The binder, a nanobody, covered a surface built from a helix, the following proline-rich loop and strand, and the C-terminal tail of its target, the bacterial UPF0102 protein ENI12_03475. All structures and binding changes here were computed, not measured.

Target sequence: MKILGDRGEDAAVRFLKKKGCQIVKRNWRSQAGEVDIIAQDGETLVFVEVKSRGSGSYVSAAESVDARKQKRITRAALIYISSLKDPEGPPLVRFDVICVSGGLKPKVEEHIADAFAMDG

Starting nanobody: QVQLVESGGGLVRTGGSLRLSCAASGSTGKRSRLKWYRQAPGLQREWIATIFSLGIVLYASSVEGRFTGSRENEETVYLYLNNLEPEDTAVYYCEVTERLKGRAYWGQGTQVTVSS

Predicted structure:
Amino acid sequence: MKILGDRGEDAAVRFLKKKGCQIVKRNWRSQAGEVDIIAQDGETLVFVEVKSRGSGSYVSAAESVDARKQKRITRAALIYISSLKDPEGPPLVRFDVICVSGGLKPKVEEHIADAFAMDG
Amino acid sequence: QVQLVESGGGLVRTGGSLRLSCAASGSTGKRSRLKWYRQAPGLQREWIATIFSLGIVLYASSVEGRFTGSRENEETVYLYLNNLEPEDTAVYYCEVTERLKGRAYWGQGTQVTVSS
Repeated sequence: MKILGDRGEDAAVRFLKKKGCQIVKRNWRSQAGEVDIIAQDGETLVFVEVKSRGSGSYVSAAESVDARKQKRITRAALIYISSLKDPEGPPLVRFDVICVSGGLKPKVEEHIADAFAMDG
Repeated sequence: QVQLVESGGGLVRTGGSLRLSCAASGSTGKRSRLKWYRQAPGLQREWIATIFSLGIVLYASSVEGRFTGSRENEETVYLYLNNLEPEDTAVYYCEVTERLKGRAYWGQGTQVTVSS
């Protein structure tokens, strides 16, 4: 359990709830990787990566999740959606990045919806 | 806006093979996963495969092992139909749904007819 990461993740969860999302799981693990937050936004299942920024950094949240991390998240998501066994096939999925400020009281600084695509 | 065009259907004998294609146009569809469905006369539309943007495919159990999906590029996907049986006779459709608004786009379909 990461104490500072938990506070940033809590801020991301509150932000998502304010936008009308329902939180399905937090810190979900698979053999392929981890997903910080799985949320439901209407009919869309959203896999969220939460990133902390150091002060003075303005690289976009999408650019801060490198290709290796994107592959791990999408592979974990594939495992999750495959387990649902929906007769209509897997739901619509989306991968979001939320950037939060550092410190003891993090705030959501940026939300990039649909930040990257399912990587295989 | 997304436009979808299926092709490759036709008449084939039992045990035969066909390659279907779905060409998507429009900039907003290129990162979407693409689903294949089929609908036989008088039946509900059946999901048969989902092809993700980078080429992983999930299949319905009814077609697994006989059908193979692949992504040629961001705009074009294929569905290879092998060991066809008369029960595979249907109109085959591809579908893309917008991630944020949930609007679905469908092609007009391509007919596959499998004769004895």

Numbering is sequential along each chain, with no antibody scheme. Changed positions are always the binder's, and the residues they touch are the target's.

Round 1 changed S to P at position 53, L to N at position 54 and R to S at position 99. S53 had grazed A117 and M118, L54 had rested on D119, and R99 had formed a salt bridge with D114. Engineered into the starting design, the changes loosened predicted binding. The complex could not be modelled reliably, leaving the cause unclear.

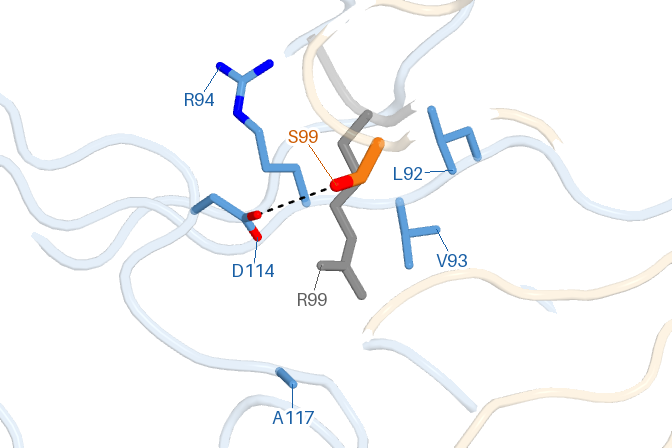
R to S at position 99 beside target R94 and D114, with the old side chain gray, the new one orange and target residues blue. Throughout, dashed lines are the polar contacts of just the one model drawn; the description keeps to bonds found in a majority of the models.

Round 2 changed K to V at position 35, L to W at position 58 and L to I at position 100. K35 had hydrogen-bonded to the backbone of E88 and P90, L58 had touched L78 and P90, and L100 had brushed R94. With these swapped in, the nanobody ended up a weaker predicted binder. Its placement was uncertain, though valine cannot make lysine's side-chain hydrogen bonds.

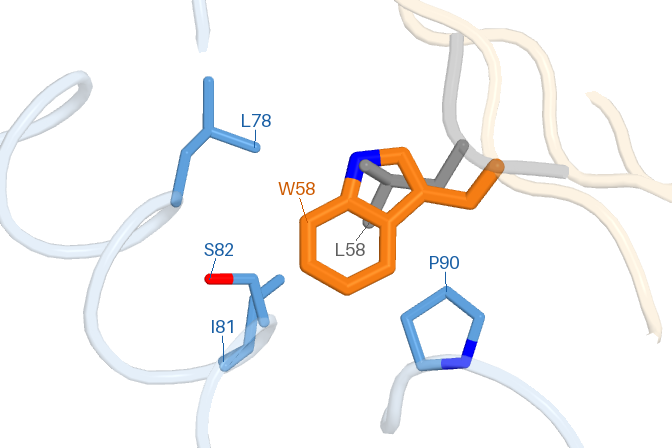
L to W at position 58, with target L78, I81, S82 and P90.

Round 3 changed T to I at position 50, F to M at position 52 and R to Q at position 99. T50 had contacted P90, F52 had lain against I81, P90 and M118, and R99 had paired with D114. The set was unfavorable for predicted binding, and no dependable structure emerged to explain why.

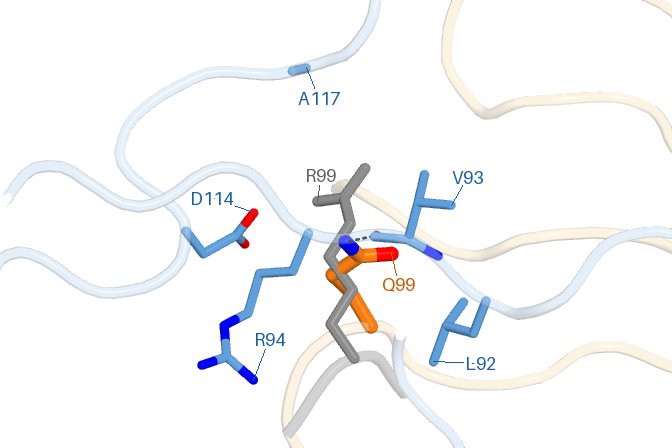
R to Q at position 99, near target L92, R94 and D114.

Round 4 changed T to V at position 50, L to V at position 54 and I to L at position 56, CDR2 residues that had touched P90, D119 and L78 respectively. Once these were introduced, predicted binding became neither tighter nor weaker. All kept their partners and V54 added M118, so similarly sized side chains seemed tolerated. The starting design stayed.

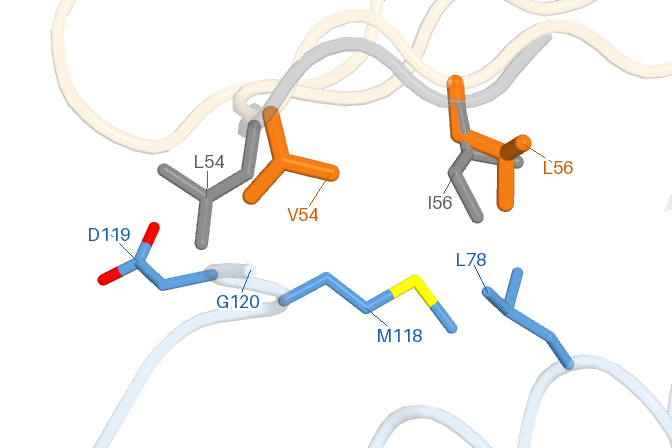
L to V at position 54 and I to L at position 56, with target L78, M118 and D119.

Round 5 changed only I to G at position 56, which had leaned on L78 in the helix. This was a heavy loser for predicted binding. No trustworthy arrangement was found, but glycine removes a hydrophobic contact and may also have made CDR2 floppier.

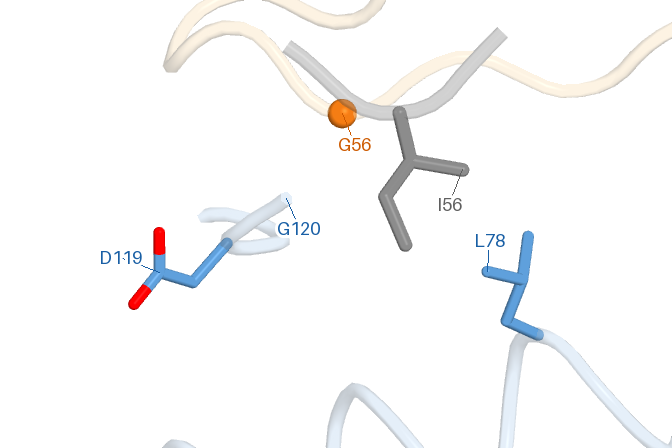
I to G at position 56, with target L78, D119 and G120.

Round 6 changed R to Q at position 33, in CDR1, and L to G at position 54. The old residues had rested on L92 and D119 respectively. Together the changes greatly tightened predicted binding, giving the best design so far. Q33 kept L92 and hydrogen-bonded to the backbone of V93, while G54 formed a backbone-to-backbone hydrogen bond with M118. Binder K35 lost its bond to E88, and binder F52 left P90. A neutral amide suits an exposed backbone, and glycine may have let the tail approach, but neither was tested alone.

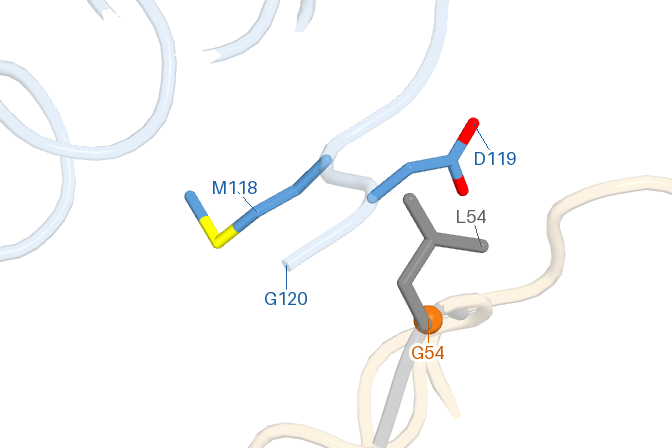
L to G at position 54, with target M118, D119 and G120.

Round 7 changed F to L at position 52, L to I at position 58 and T to R at position 97. F52 had touched I81 and M118, L58 had met L78, I81 and P90, and T97 had contacted L92. The nanobody ended up weaker in prediction than the best design so far. L52 lost I81, I58 lost L78, and R97 traded L92 for a salt bridge with E43. That bridge and new hydrogen bonds elsewhere apparently did not repay the lost hydrophobic contact.

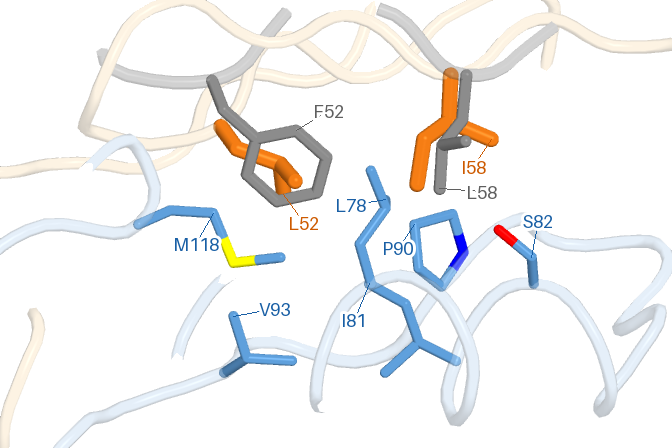
L to I at position 58 and F to L at position 52, with target L78, I81, P90 and M118.

Round 8 changed T to S at position 97, a CDR3 residue lying against L92. The change was about neutral for predicted binding and was not kept. Serine still reached L92, suggesting that threonine's methyl group added little.

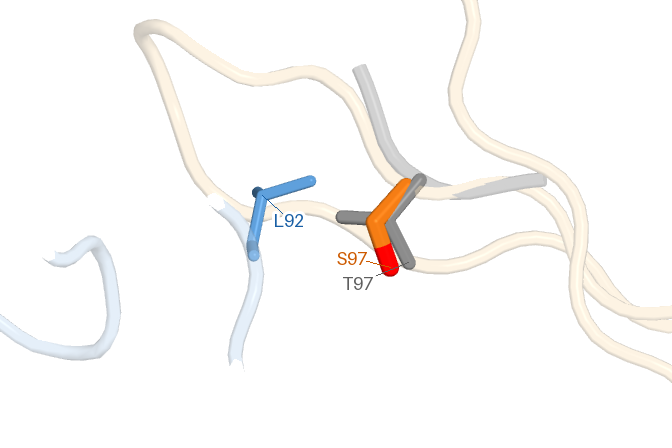
T to S at position 97, with target L92.

Round 9 again changed I to G at position 56, where isoleucine now touched L78 and G120. Once glycine was introduced, the nanobody became a weaker predicted binder. G56 only skimmed M118, D119 and G120, and neighboring contacts shifted, with binder L58 leaving I81 for S82. A hydrophobic side chain here probably helped hold CDR2 against the helix.

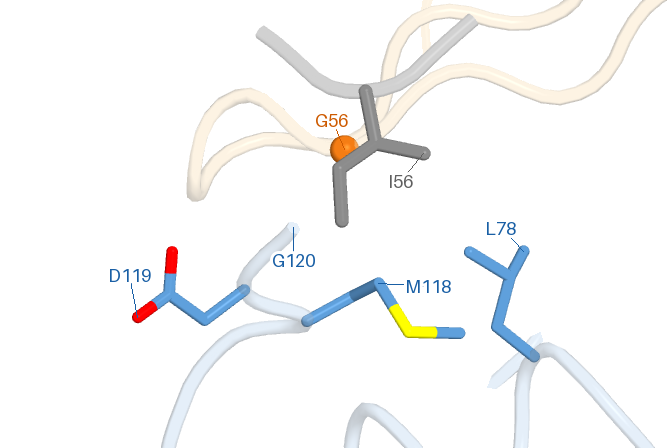
I to G at position 56, with target L78, M118, D119 and G120.

Round 10 changed R to K at position 31, T to Y at position 50 and G to W at position 54. R31 had touched A117, T50 had touched P90, and G54 had bonded to the backbone of M118. The combination was a clear loser, with far weaker predicted binding. K31 found no lasting partner, Y50 stayed on P90, and W54 lost the backbone bond, only grazing M118 and G120. The large rings may have crowded the interface.

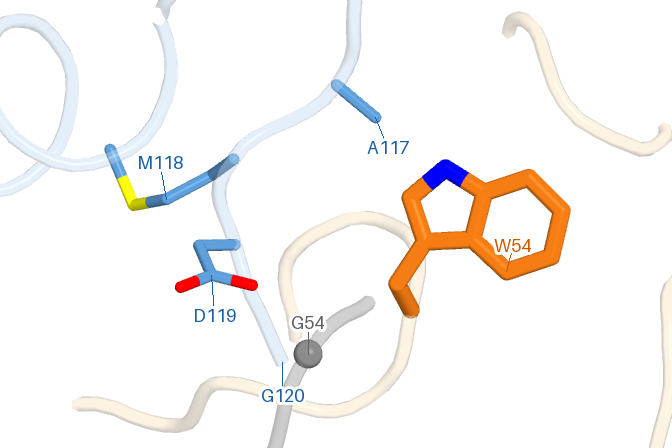
G to W at position 54, with target residues A117 through G120.

Round 11 changed L to Q at position 58, which had lain against L78, I81 and P90. Engineered into the best design so far, it loosened predicted binding. Q58 kept L78 and I81 and hydrogen-bonded to S82, but lost P90, which binder F52 picked up. A polar amide was probably a poor exchange on this mostly nonpolar patch.

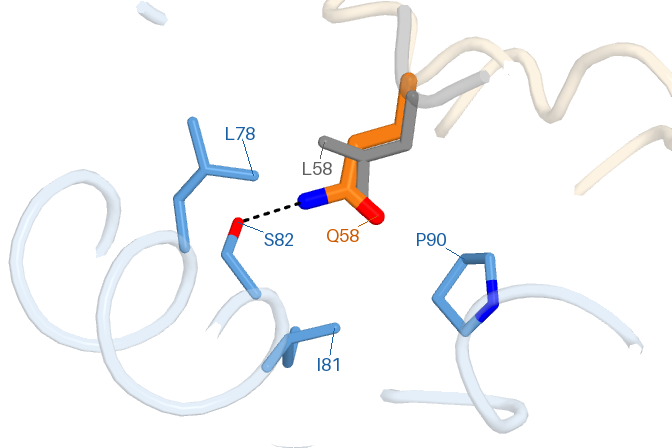
L to Q at position 58, with target L78, I81, S82 and P90.

Round 12 changed Q to W at position 33 and F to S at position 52. Q33 had touched L92 and bonded to the backbone of V93, while F52 had contacted I81 and M118. With both swapped in, the nanobody ended up a far weaker predicted binder, and could not be placed with confidence. Losing either the amide or the phenyl ring could have been responsible.

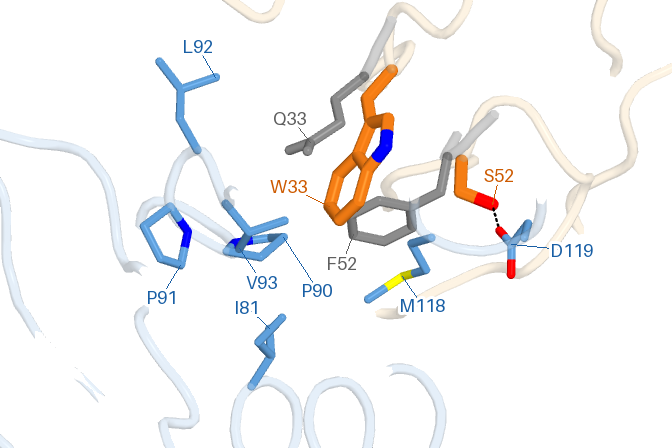
Q to W at position 33 and F to S at position 52, with target I81, L92, V93 and M118.

Round 13 changed R to S at position 31, G to D at position 55 and R to V at position 99. R31 had touched A117, G55 had lacked a stable partner, and R99 had contacted L92 and formed a salt bridge with D114. The set was favorable for predicted binding and became the best design so far. S31 hydrogen-bonded to D114, V99 settled against R94, and D55 made no consistent contact. Binder G54 lost its bond to M118. The salt bridge was thus dispensable, perhaps because serine gave D114 another partner, though no change was isolated.

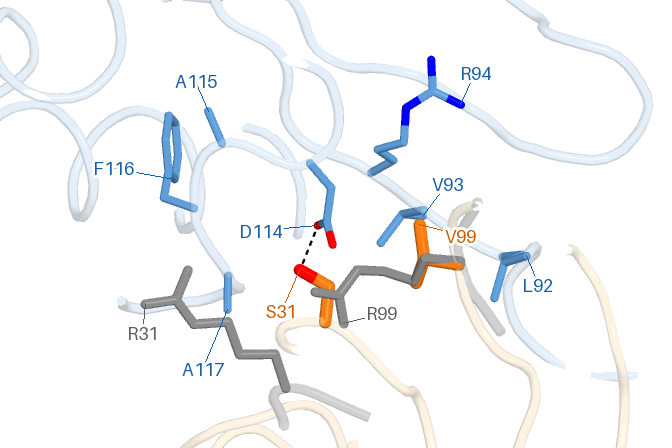
R to V at position 99 and R to S at position 31, with target R94, D114 and A117.

Round 14 revisited T to S at position 97, where threonine still touched L92. Once it was introduced, predicted binding stayed about the same, and threonine was retained. S97 kept L92, while binder S53 gained a bond to the backbone of M118 and binder I56 reached G120. Either small side chain seemed adequate.

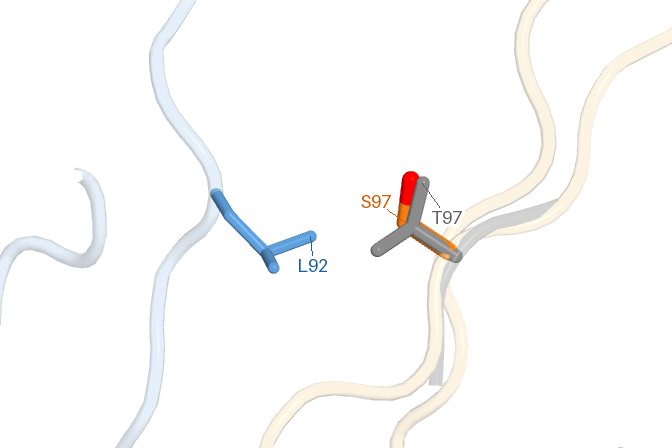
T to S at position 97, beside target L92.

Round 15 changed G to L at position 29, a CDR1 residue with no regular target contact. This was a winner for predicted binding and was carried forward. L29 did not engage the target either. However, binder Q33 gained a hydrogen bond to the backbone of P91, and binder S53 touched A117 and bonded to the backbone of M118. Binder L58 left L78 and I81, and binder L100 left R94. The effect was presumably indirect, perhaps through a stiffer CDR1.

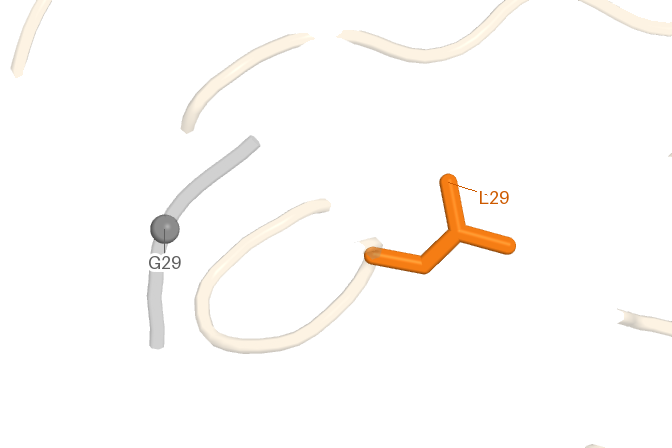
G to L at position 29, with the old binder overlaid on the new pose and no target residue near enough to draw.

Round 16 changed G to S at position 54 and L to Y at position 58. G54 had lightly touched A117, M118 and D119, and L58 had rested on P90. Engineered into the best design so far, the pair loosened predicted binding. Y58 spread over L78, I81, S82 and P90 and hydrogen-bonded to S82. But S54 drifted from the target, and binder S53 and D55 lost their bonds to the backbone of M118. Losing the grip on the tail probably outweighed the added helix contact.

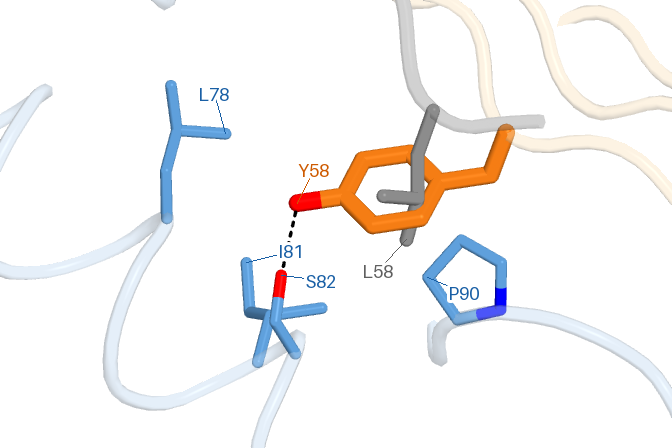
L to Y at position 58, with target L78, I81, S82 and P90.

The best design overall came from round 15. It carried L29, S31, Q33, G54, D55 and V99, had a confidently modelled interface, and was predicted to bind far better than the start.

Final nanobody: QVQLVESGGGLVRTGGSLRLSCAASGSTLKSSQLKWYRQAPGLQREWIATIFSGDIVLYASSVEGRFTGSRENEETVYLYLNNLEPEDTAVYYCEVTEVLKGRAYWGQGTQVTVSS

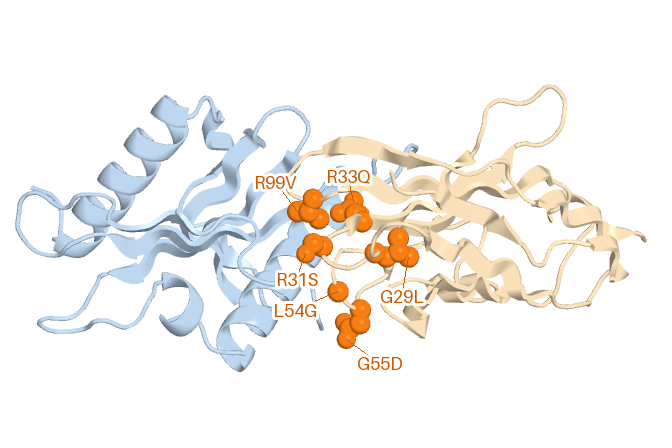
The final complex, with the target pale blue, the binder pale orange and side chains that differ from the start as orange spheres.

The predictions favored hydrogen bonds to the target's exposed backbone, surrounded by hydrophobic contact. Along the loop and strand, binder K35 bonded to P90 and binder Q33 to P91 and V93, while binder W47, T50 and L58 covered P90. Binder F52 bridged I81, P90, V93 and M118, and an aliphatic residue at binder position 56 met L78. The target's tail was held by hydrogen bonds from binder S53, D55 and I56, even though D55 sat close to the like-charged target D119. Glycine at binder position 54 accompanied the best results. In CDR3, threonine or serine at 97 suited target L92, and binder V99 and L100 met target D114 without a salt bridge. Leucine at binder position 29 helped from outside the interface.

The clearest things to avoid were glycine at binder position 56 and glutamine at 58, each unfavorable in prediction on its own. Replacing binder F52 or placing large aromatics at 33, 50, 54 or 58 also accompanied weaker predictions, though only in combination with other changes.